# Engineering a nanobody against a transglycosylase SLT domain-containing protein

Target, a transglycosylase SLT domain-containing protein from Pseudomonadota: MGPITLNAIEECAPKVAAVTMAAIVQQESGGNPLALHDNTTGQSYRPASLAEAARLARTLIQAGHSVDLGLAQINSRNLPALGLGADQVFDPCSNLRAAQVILLGAWSQSGGSLRGALSAYNTGTTNMFH

Starting nanobody, numbered sequentially along the chain: EVQLVESGGGLVQPGGSLRLSCAASGRTSSVNAMGWYRQAPGKGRELVAGINIVADRTGYADSVKGRFTISRDNAKNTLYLQMNSLRPEDTAVYYCAFSKRVLAWPYPEDYDYWGQGTLVTVSS

A model of the two together, with the target as the first chain:
């Protein structure tokens, strides 16, 4: 696994300044695309492969745990609204795209709705849901 | 490890202003997002305004945009909410909340530290 580059970040998360996203990735995972932290137990994992990471994440999520996944440590609570499975979230580009949506949506006018934030992200307003 | 104390609440007439403060102490260097939430009687906590330190972004709920301003004073470890043009529907207990998460979503579950709350009543 090579280090994430500013060019890769720009390709996958173009709406957030690449240096900002790079700082987030460094702080959250140290650049490890397979980083997994279980917030329910406090335990961190460093799976050796995508398949191992995805299996572990699915197991913990099915057990009702809150887990942080991948480069930007996307929380499992966000996966359904983002339309991502546990295996997709560990893909570096999918992870960065999700982080971009969450960052931009957290400060949107959606009243805190992830679905509304996705709409505002795509259209520039939350009024499109009503 | 982080302790938050809100102040500045009170009774104010419609159209009036209040400034809320949230004094933080403890290991505040680990905090990456902070915000103000409010809870009206019989309702859940809702986001009012937030700051993400790493993204250097602020945001507001639609209901307060243009009337409320969030700010912070790093030297004093204090978060502020300036509330102008207050309305009866702004009546609530206001809480400050801090998160260790860089990607803290507006849901209360993403916040690790909470103050005790300060009551704001907007009534004639």

All structures and binding outcomes here are computed predictions, untested by experiment.

## 1. Mutant Thr58Arg/Val102His

Thr58Arg in CDR2 and Val102His in CDR3 are predicted to make the nanobody bind more strongly than the starting sequence. Val102 lies against target Ile24 and Glu28, with a backbone hydrogen bond to the latter. Histidine keeps the Ile24 contact and hydrogen-bonds to target Gln27 and Glu28, so its polar ring probably suits this helix better. Binder position 58 only grazes the target either way. This mutant becomes the parent sequence.

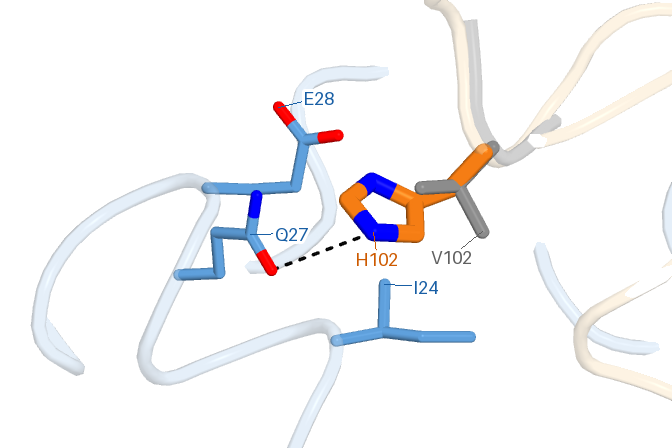
Val102His beside target Ile24, Gln27 and Glu28, with the old side chain gray, the new one orange and target residues blue. The close-ups each come from a single predicted structure, whose polar contacts are dashed; the discussion ignores those that don't recur across predictions.

## 2. Mutant Val54Phe/Tyr107Asp

Val54Phe in CDR2 with Tyr107Asp in CDR3 gives a far worse predicted binder. In the parent, Val54 rests on target Ile24 and Tyr107 on target Arg77. Phenylalanine may be too bulky, and aspartate, despite its complementary charge, lacks a ring to lay against arginine. The mutant cannot be placed reliably, so both explanations are tentative. The parent is kept.

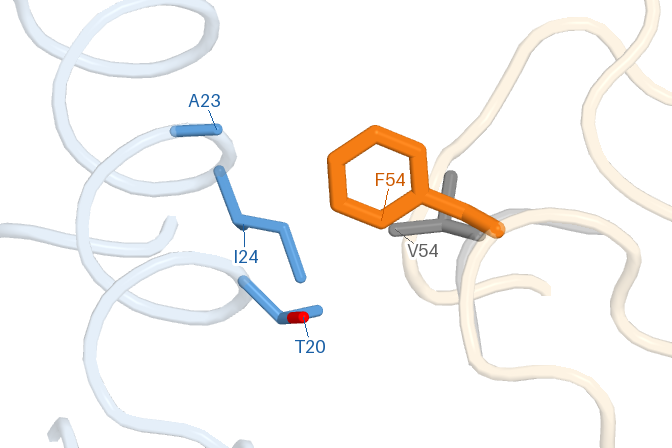
Val54Phe near target Thr20, Ala23 and Ile24.

## 3. Mutant Gly50Ile/Pro106Ile

The modelled interface for Gly50Ile in CDR2 and Pro106Ile in CDR3 is far better than that of the parent sequence. Gly50 makes no lasting contact, whereas Ile50 reaches target Trp107, which Ile106 also touches, as proline did. Elsewhere, binder Asn52, Arg57 and Trp105 gain packing against target Leu103, Leu104 and Asn78, respectively. Two branched hydrocarbon side chains plausibly bury the target's indole ring more fully, though their separate contributions are unknown. Both replacements enter the parent sequence.

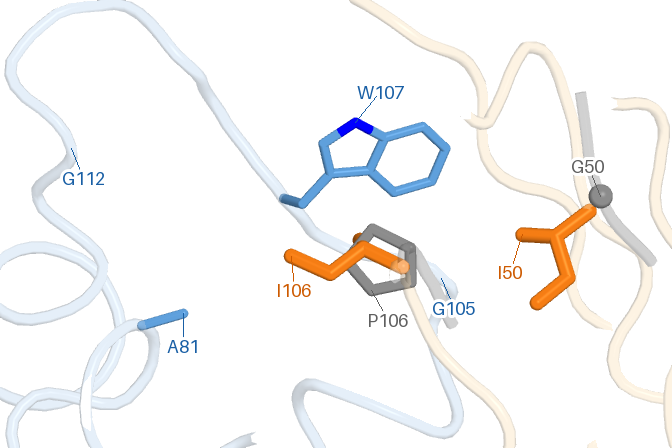
Gly50Ile and Pro106Ile with target Ala81, Gly105, Trp107 and Gly112.

## 4. Mutant Ile106Pro/Glu109Asp

With Ile106Pro and Glu109Asp in CDR3, the nanobody is expected to grip the target far less well. The parent's Ile106 touches target Trp107, and its Glu109 lies along target Arg77. Restoring proline constrains the loop, while the shorter aspartate may reach the arginine less easily. No dependable pose emerges to separate these possibilities, and the parent stands.

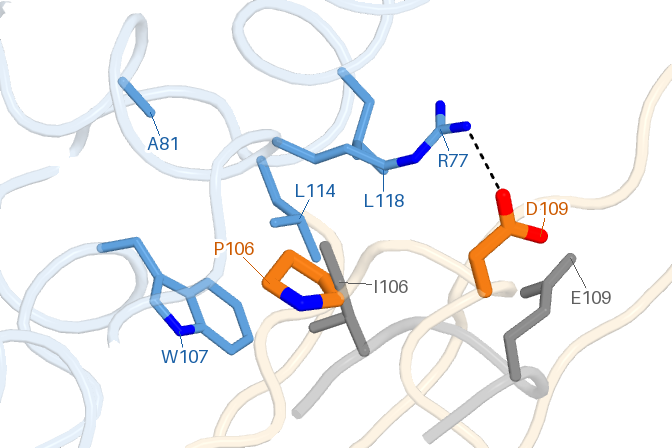
Ile106Pro and Glu109Asp with target Arg77, Trp107 and Leu114.

## 5. Mutant Gly59Ala/Arg101Tyr

Gly59Ala in CDR2 and Arg101Tyr in CDR3 are predicted to weaken binding greatly. In the parent, Arg101 forms a salt bridge with target Asp68, although it also sits near the like charge of target Arg77. Neutral tyrosine gives up the attraction along with any repulsion. Alanine adds a methyl group where Gly59 skims target Gly105 and Trp107, perhaps crowding them. The mutant's placement is uncertain, and it is dropped.

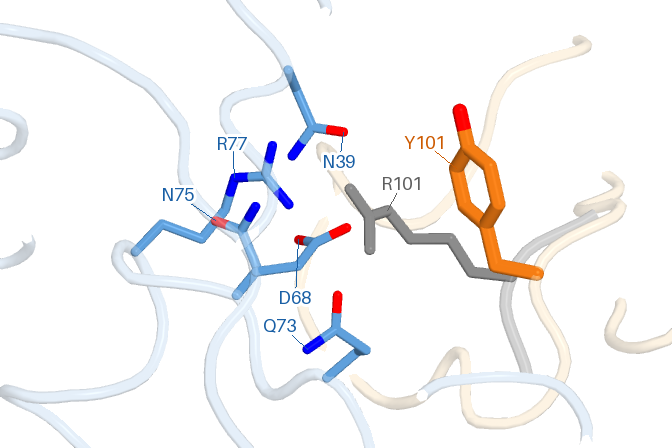
Arg101Tyr laid onto the parent's pose, near target Asp68, Asn75 and Arg77.

## 6. Mutant Ala104Leu/Trp105Met

Ala104Leu with Trp105Met, both in CDR3, yields a much poorer predicted binder. Binder Trp105 fills a largely hydrophobic pocket and hydrogen-bonds to the backbone of target Ala106. Methionine keeps part of the packing but loses target Ala81, Val101 and Ala106, probably because it is slimmer and lacks the indole NH. Binder Arg57 also loses its hydrogen bond to the target Lys15 backbone, while binder position 104 remains peripheral. The parent is retained.

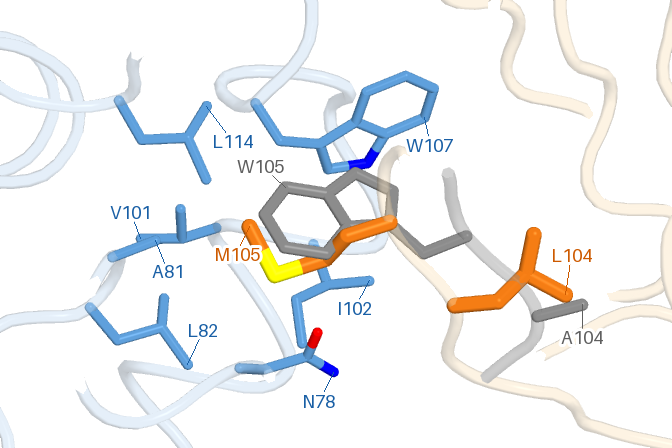
Ala104Leu and Trp105Met among target Ala81, Leu82, Val101, Ile102 and Trp107.

## 7. Mutant Ile106Ala/Asp110Gly

The computed interface for Ile106Ala and Asp110Gly in CDR3 is far worse than the parent's. Alanine offers target Trp107 less surface than isoleucine does, and glycine cannot form the salt bridge that Asp110 makes with target Arg77. Either loss could explain why no convincing complex is found. Neither replacement is kept.

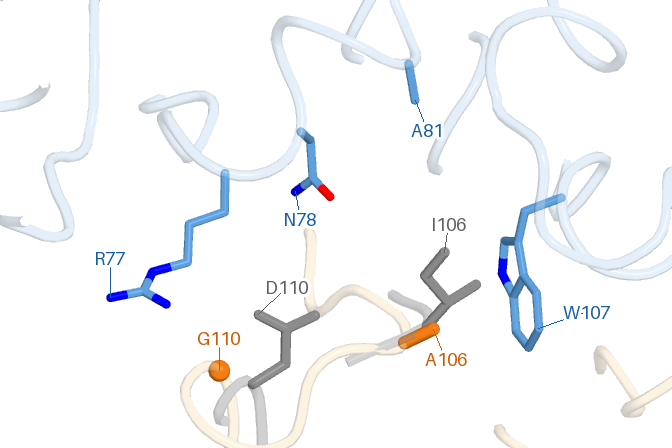
Ile106Ala and Asp110Gly near target Arg77, Asn78, Ala81 and Trp107.

## 8. Mutant Ile50Val/Gly59Ser

With Ile50Val and Gly59Ser in CDR2, the predicted grip is much weaker. Valine, one carbon smaller, no longer holds steady contact with target Trp107. Binder Trp105 loses that contact too, and the hydrogen bonds to the target backbone at Ala106 and Lys15 disappear. Ser59 gains a hydrogen bond to target Ser110, apparently too little compensation. The parent is unchanged.

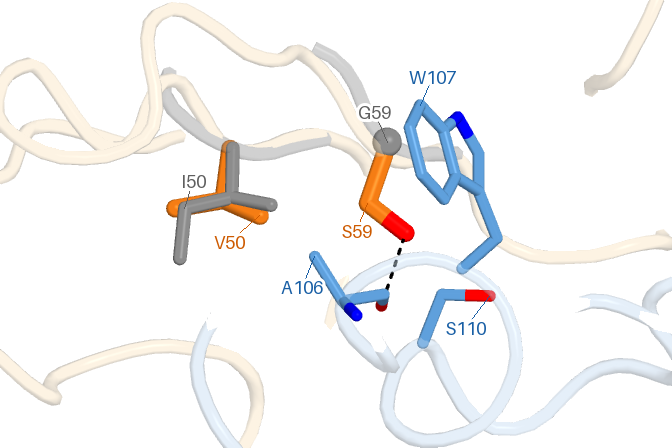
Ile50Val and Gly59Ser by target Ala106, Trp107 and Ser110, with the parent laid onto the mutant's pose.

## 9. Mutant Ala55Gly/Gly59Val

Ala55Gly and Gly59Val in CDR2 are expected to leave binding far weaker than in the parent sequence. The first removes the methyl group resting on target Leu103. The second puts a branched side chain near target Gly105 and Trp107, where room may be scarce. Without a trustworthy pose the cause stays open, and the mutant is set aside.

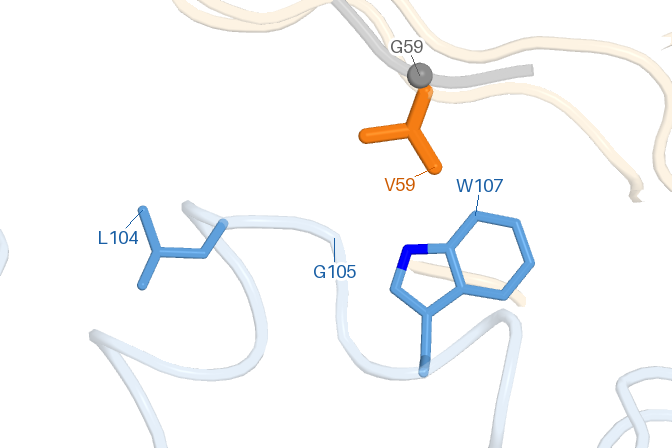
Gly59Val next to target Leu104, Gly105 and Trp107.

## 10. Mutant Arg58Thr/Arg101Gly

Arg58Thr in CDR2 with Arg101Gly in CDR3 makes a far worse predicted binder. Arg58 merely brushes target Leu104, and the starting design docks with threonine there. Losing Arg101's salt bridge to target Asp68, perhaps with added loop flexibility, is therefore the likelier reason that no clear binding mode appears. The parent stays.

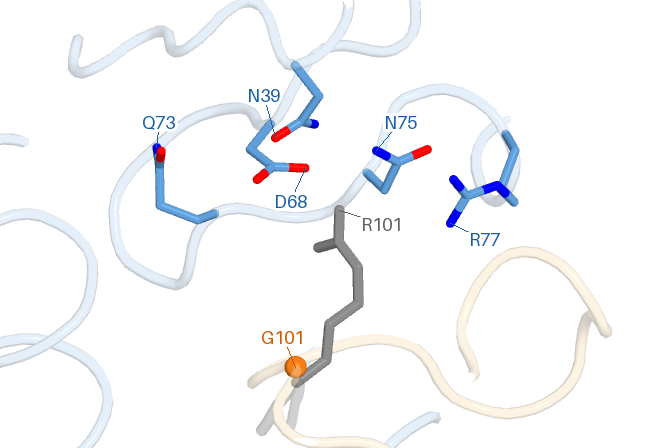
Arg101Gly laid onto the parent's pose, near target Asp68, Gln73 and Arg77.

## 11. Mutant Arg57Asp/Glu109Leu

The predicted interface for Arg57Asp in CDR2 and Glu109Leu in CDR3 falls far below the parent's. The new side chains still touch target Leu104 and Arg77, respectively. However, Arg57's hydrogen bond to the target Lys15 backbone is gone, as is the salt bridge from binder Asp110 to target Arg77. Packing alone seems unable to replace these polar links, and the parent is kept.

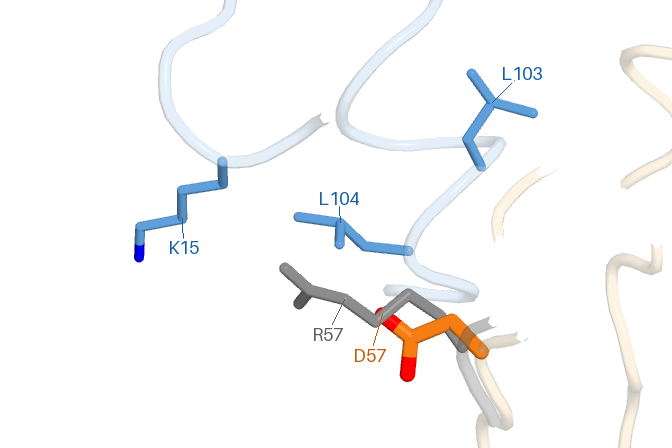
Arg57Asp beside target Lys15, Leu103 and Leu104.

## 12. Mutant Asn52Ile/Ile106Leu

With Asn52Ile in CDR2 and Ile106Leu in CDR3, the modelled hold on the target is much poorer. The pose shifts: binder position 52 moves from target Leu103 to Phe129, and position 106 from target Trp107 to Leu114. Binder His102 gains a backbone hydrogen bond to target Glu28, but binder Arg57 and Trp105 release target Lys15 and Asn78, respectively. Side-chain shape may matter as much as hydrophobicity, though either replacement could drive the shift. Both are discarded.

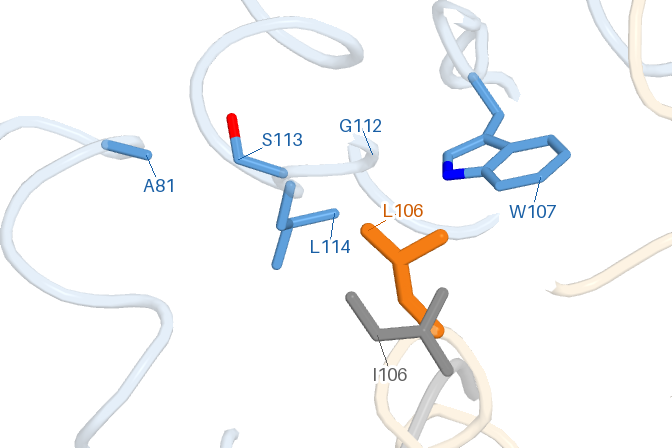
Ile106Leu among target Ala81, Trp107 and Leu114.

## 13. Mutant Arg101Val/Tyr107Met

Arg101Val and Tyr107Met in CDR3 are predicted to reduce binding sharply. Valine cannot pair with target Asp68 as arginine does, and flexible methionine may be a poor substitute for the flat ring lying on target Arg77 and Asn78. These inferences rest on the parent's contacts, since the mutant docks unreliably. The parent stands.

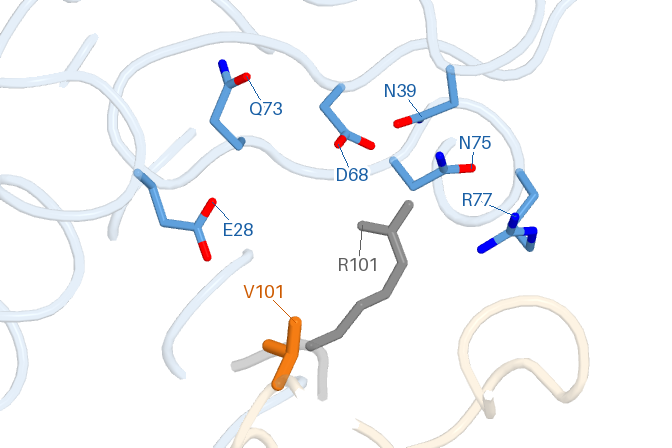
Arg101Val laid onto the parent's pose, near target Glu28, Asp68 and Arg77.

## 14. Mutant Arg101Tyr/Tyr107Arg

Arg101Tyr with Tyr107Arg, an exchange within CDR3, produces a much worse predicted binder. Net charge is conserved, but the positive side chain leaves target Asp68 for a position against target Arg77, probably trading attraction for repulsion. No well-defined complex results, and the exchange is not carried forward.

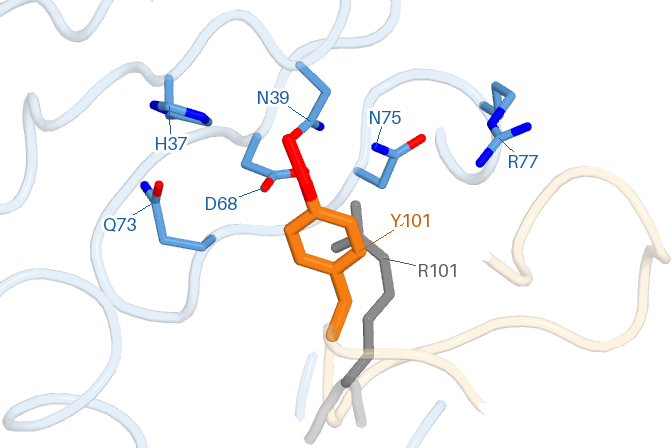
Arg101Tyr with target His37, Asp68 and Arg77.

## 15. Mutant Arg57Phe/Asp110Asn

The computed interface for Arg57Phe in CDR2 and Asp110Asn in CDR3 is far inferior to the parent's. Phenylalanine spreads over target Val16, Leu103 and Leu104 but forfeits the hydrogen bond to target Lys15. Asn110 hydrogen-bonds to target Asn75, leaving binder Glu109 to pair with target Arg77, and binder Trp105 loses packing on target Ala106. These mixed changes do not fully explain so large a decline. The parent is retained.

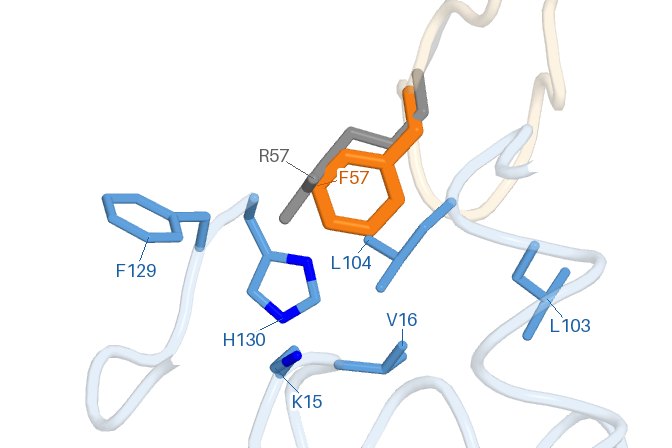
Arg57Phe beside target Lys15, Val16, Leu103 and Leu104.

## What the target wants from a binder

The best design is mutant 3, which carries Gly50Ile, Thr58Arg, Val102His and Pro106Ile. Its interface is confidently modelled, and it is predicted to bind far better than the starting nanobody.

Final sequence: EVQLVESGGGLVQPGGSLRLSCAASGRTSSVNAMGWYRQAPGKGRELVAIINIVADRRGYADSVKGRFTISRDNAKNTLYLQMNSLRPEDTAVYYCAFSKRHLAWIYPEDYDYWGQGTLVTVSS

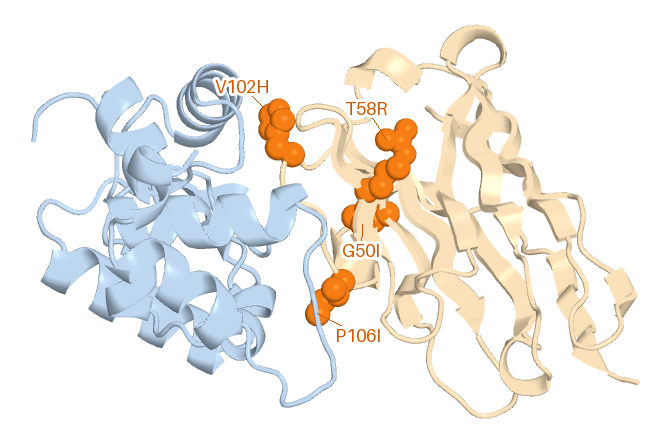
The final complex, with the target pale blue, the binder pale orange and side chains that differ from the start as orange spheres.

The predictions favor close hydrophobic packing around target Trp107, supplied by binder Ile50 and Ile106 with framework Leu47 and Ala61. Binder Trp105 fills the adjoining pocket with a large aromatic ring that can also donate a hydrogen bond. Binder Val54 covers target Ile24, while binder Asn52, Ala55 and Leu103 meet the target's own Leu103.

Around this core, they favor matched polar partners: binder His102 for target Gln27 and Glu28, binder Arg57 for the target Lys15 backbone, and binder Arg101 for target Asp68. Target Arg77 is served by the binder's aromatic Tyr107 and acidic Glu109 and Asp110.

The predictions disfavor mutants that shrink or reshape the core side chains, remove these charges or the Tyr107 ring, or add bulk at binder Val54 or Gly59, even when new contacts appear. Because every mutant carries two replacements, each single-position preference remains an inference.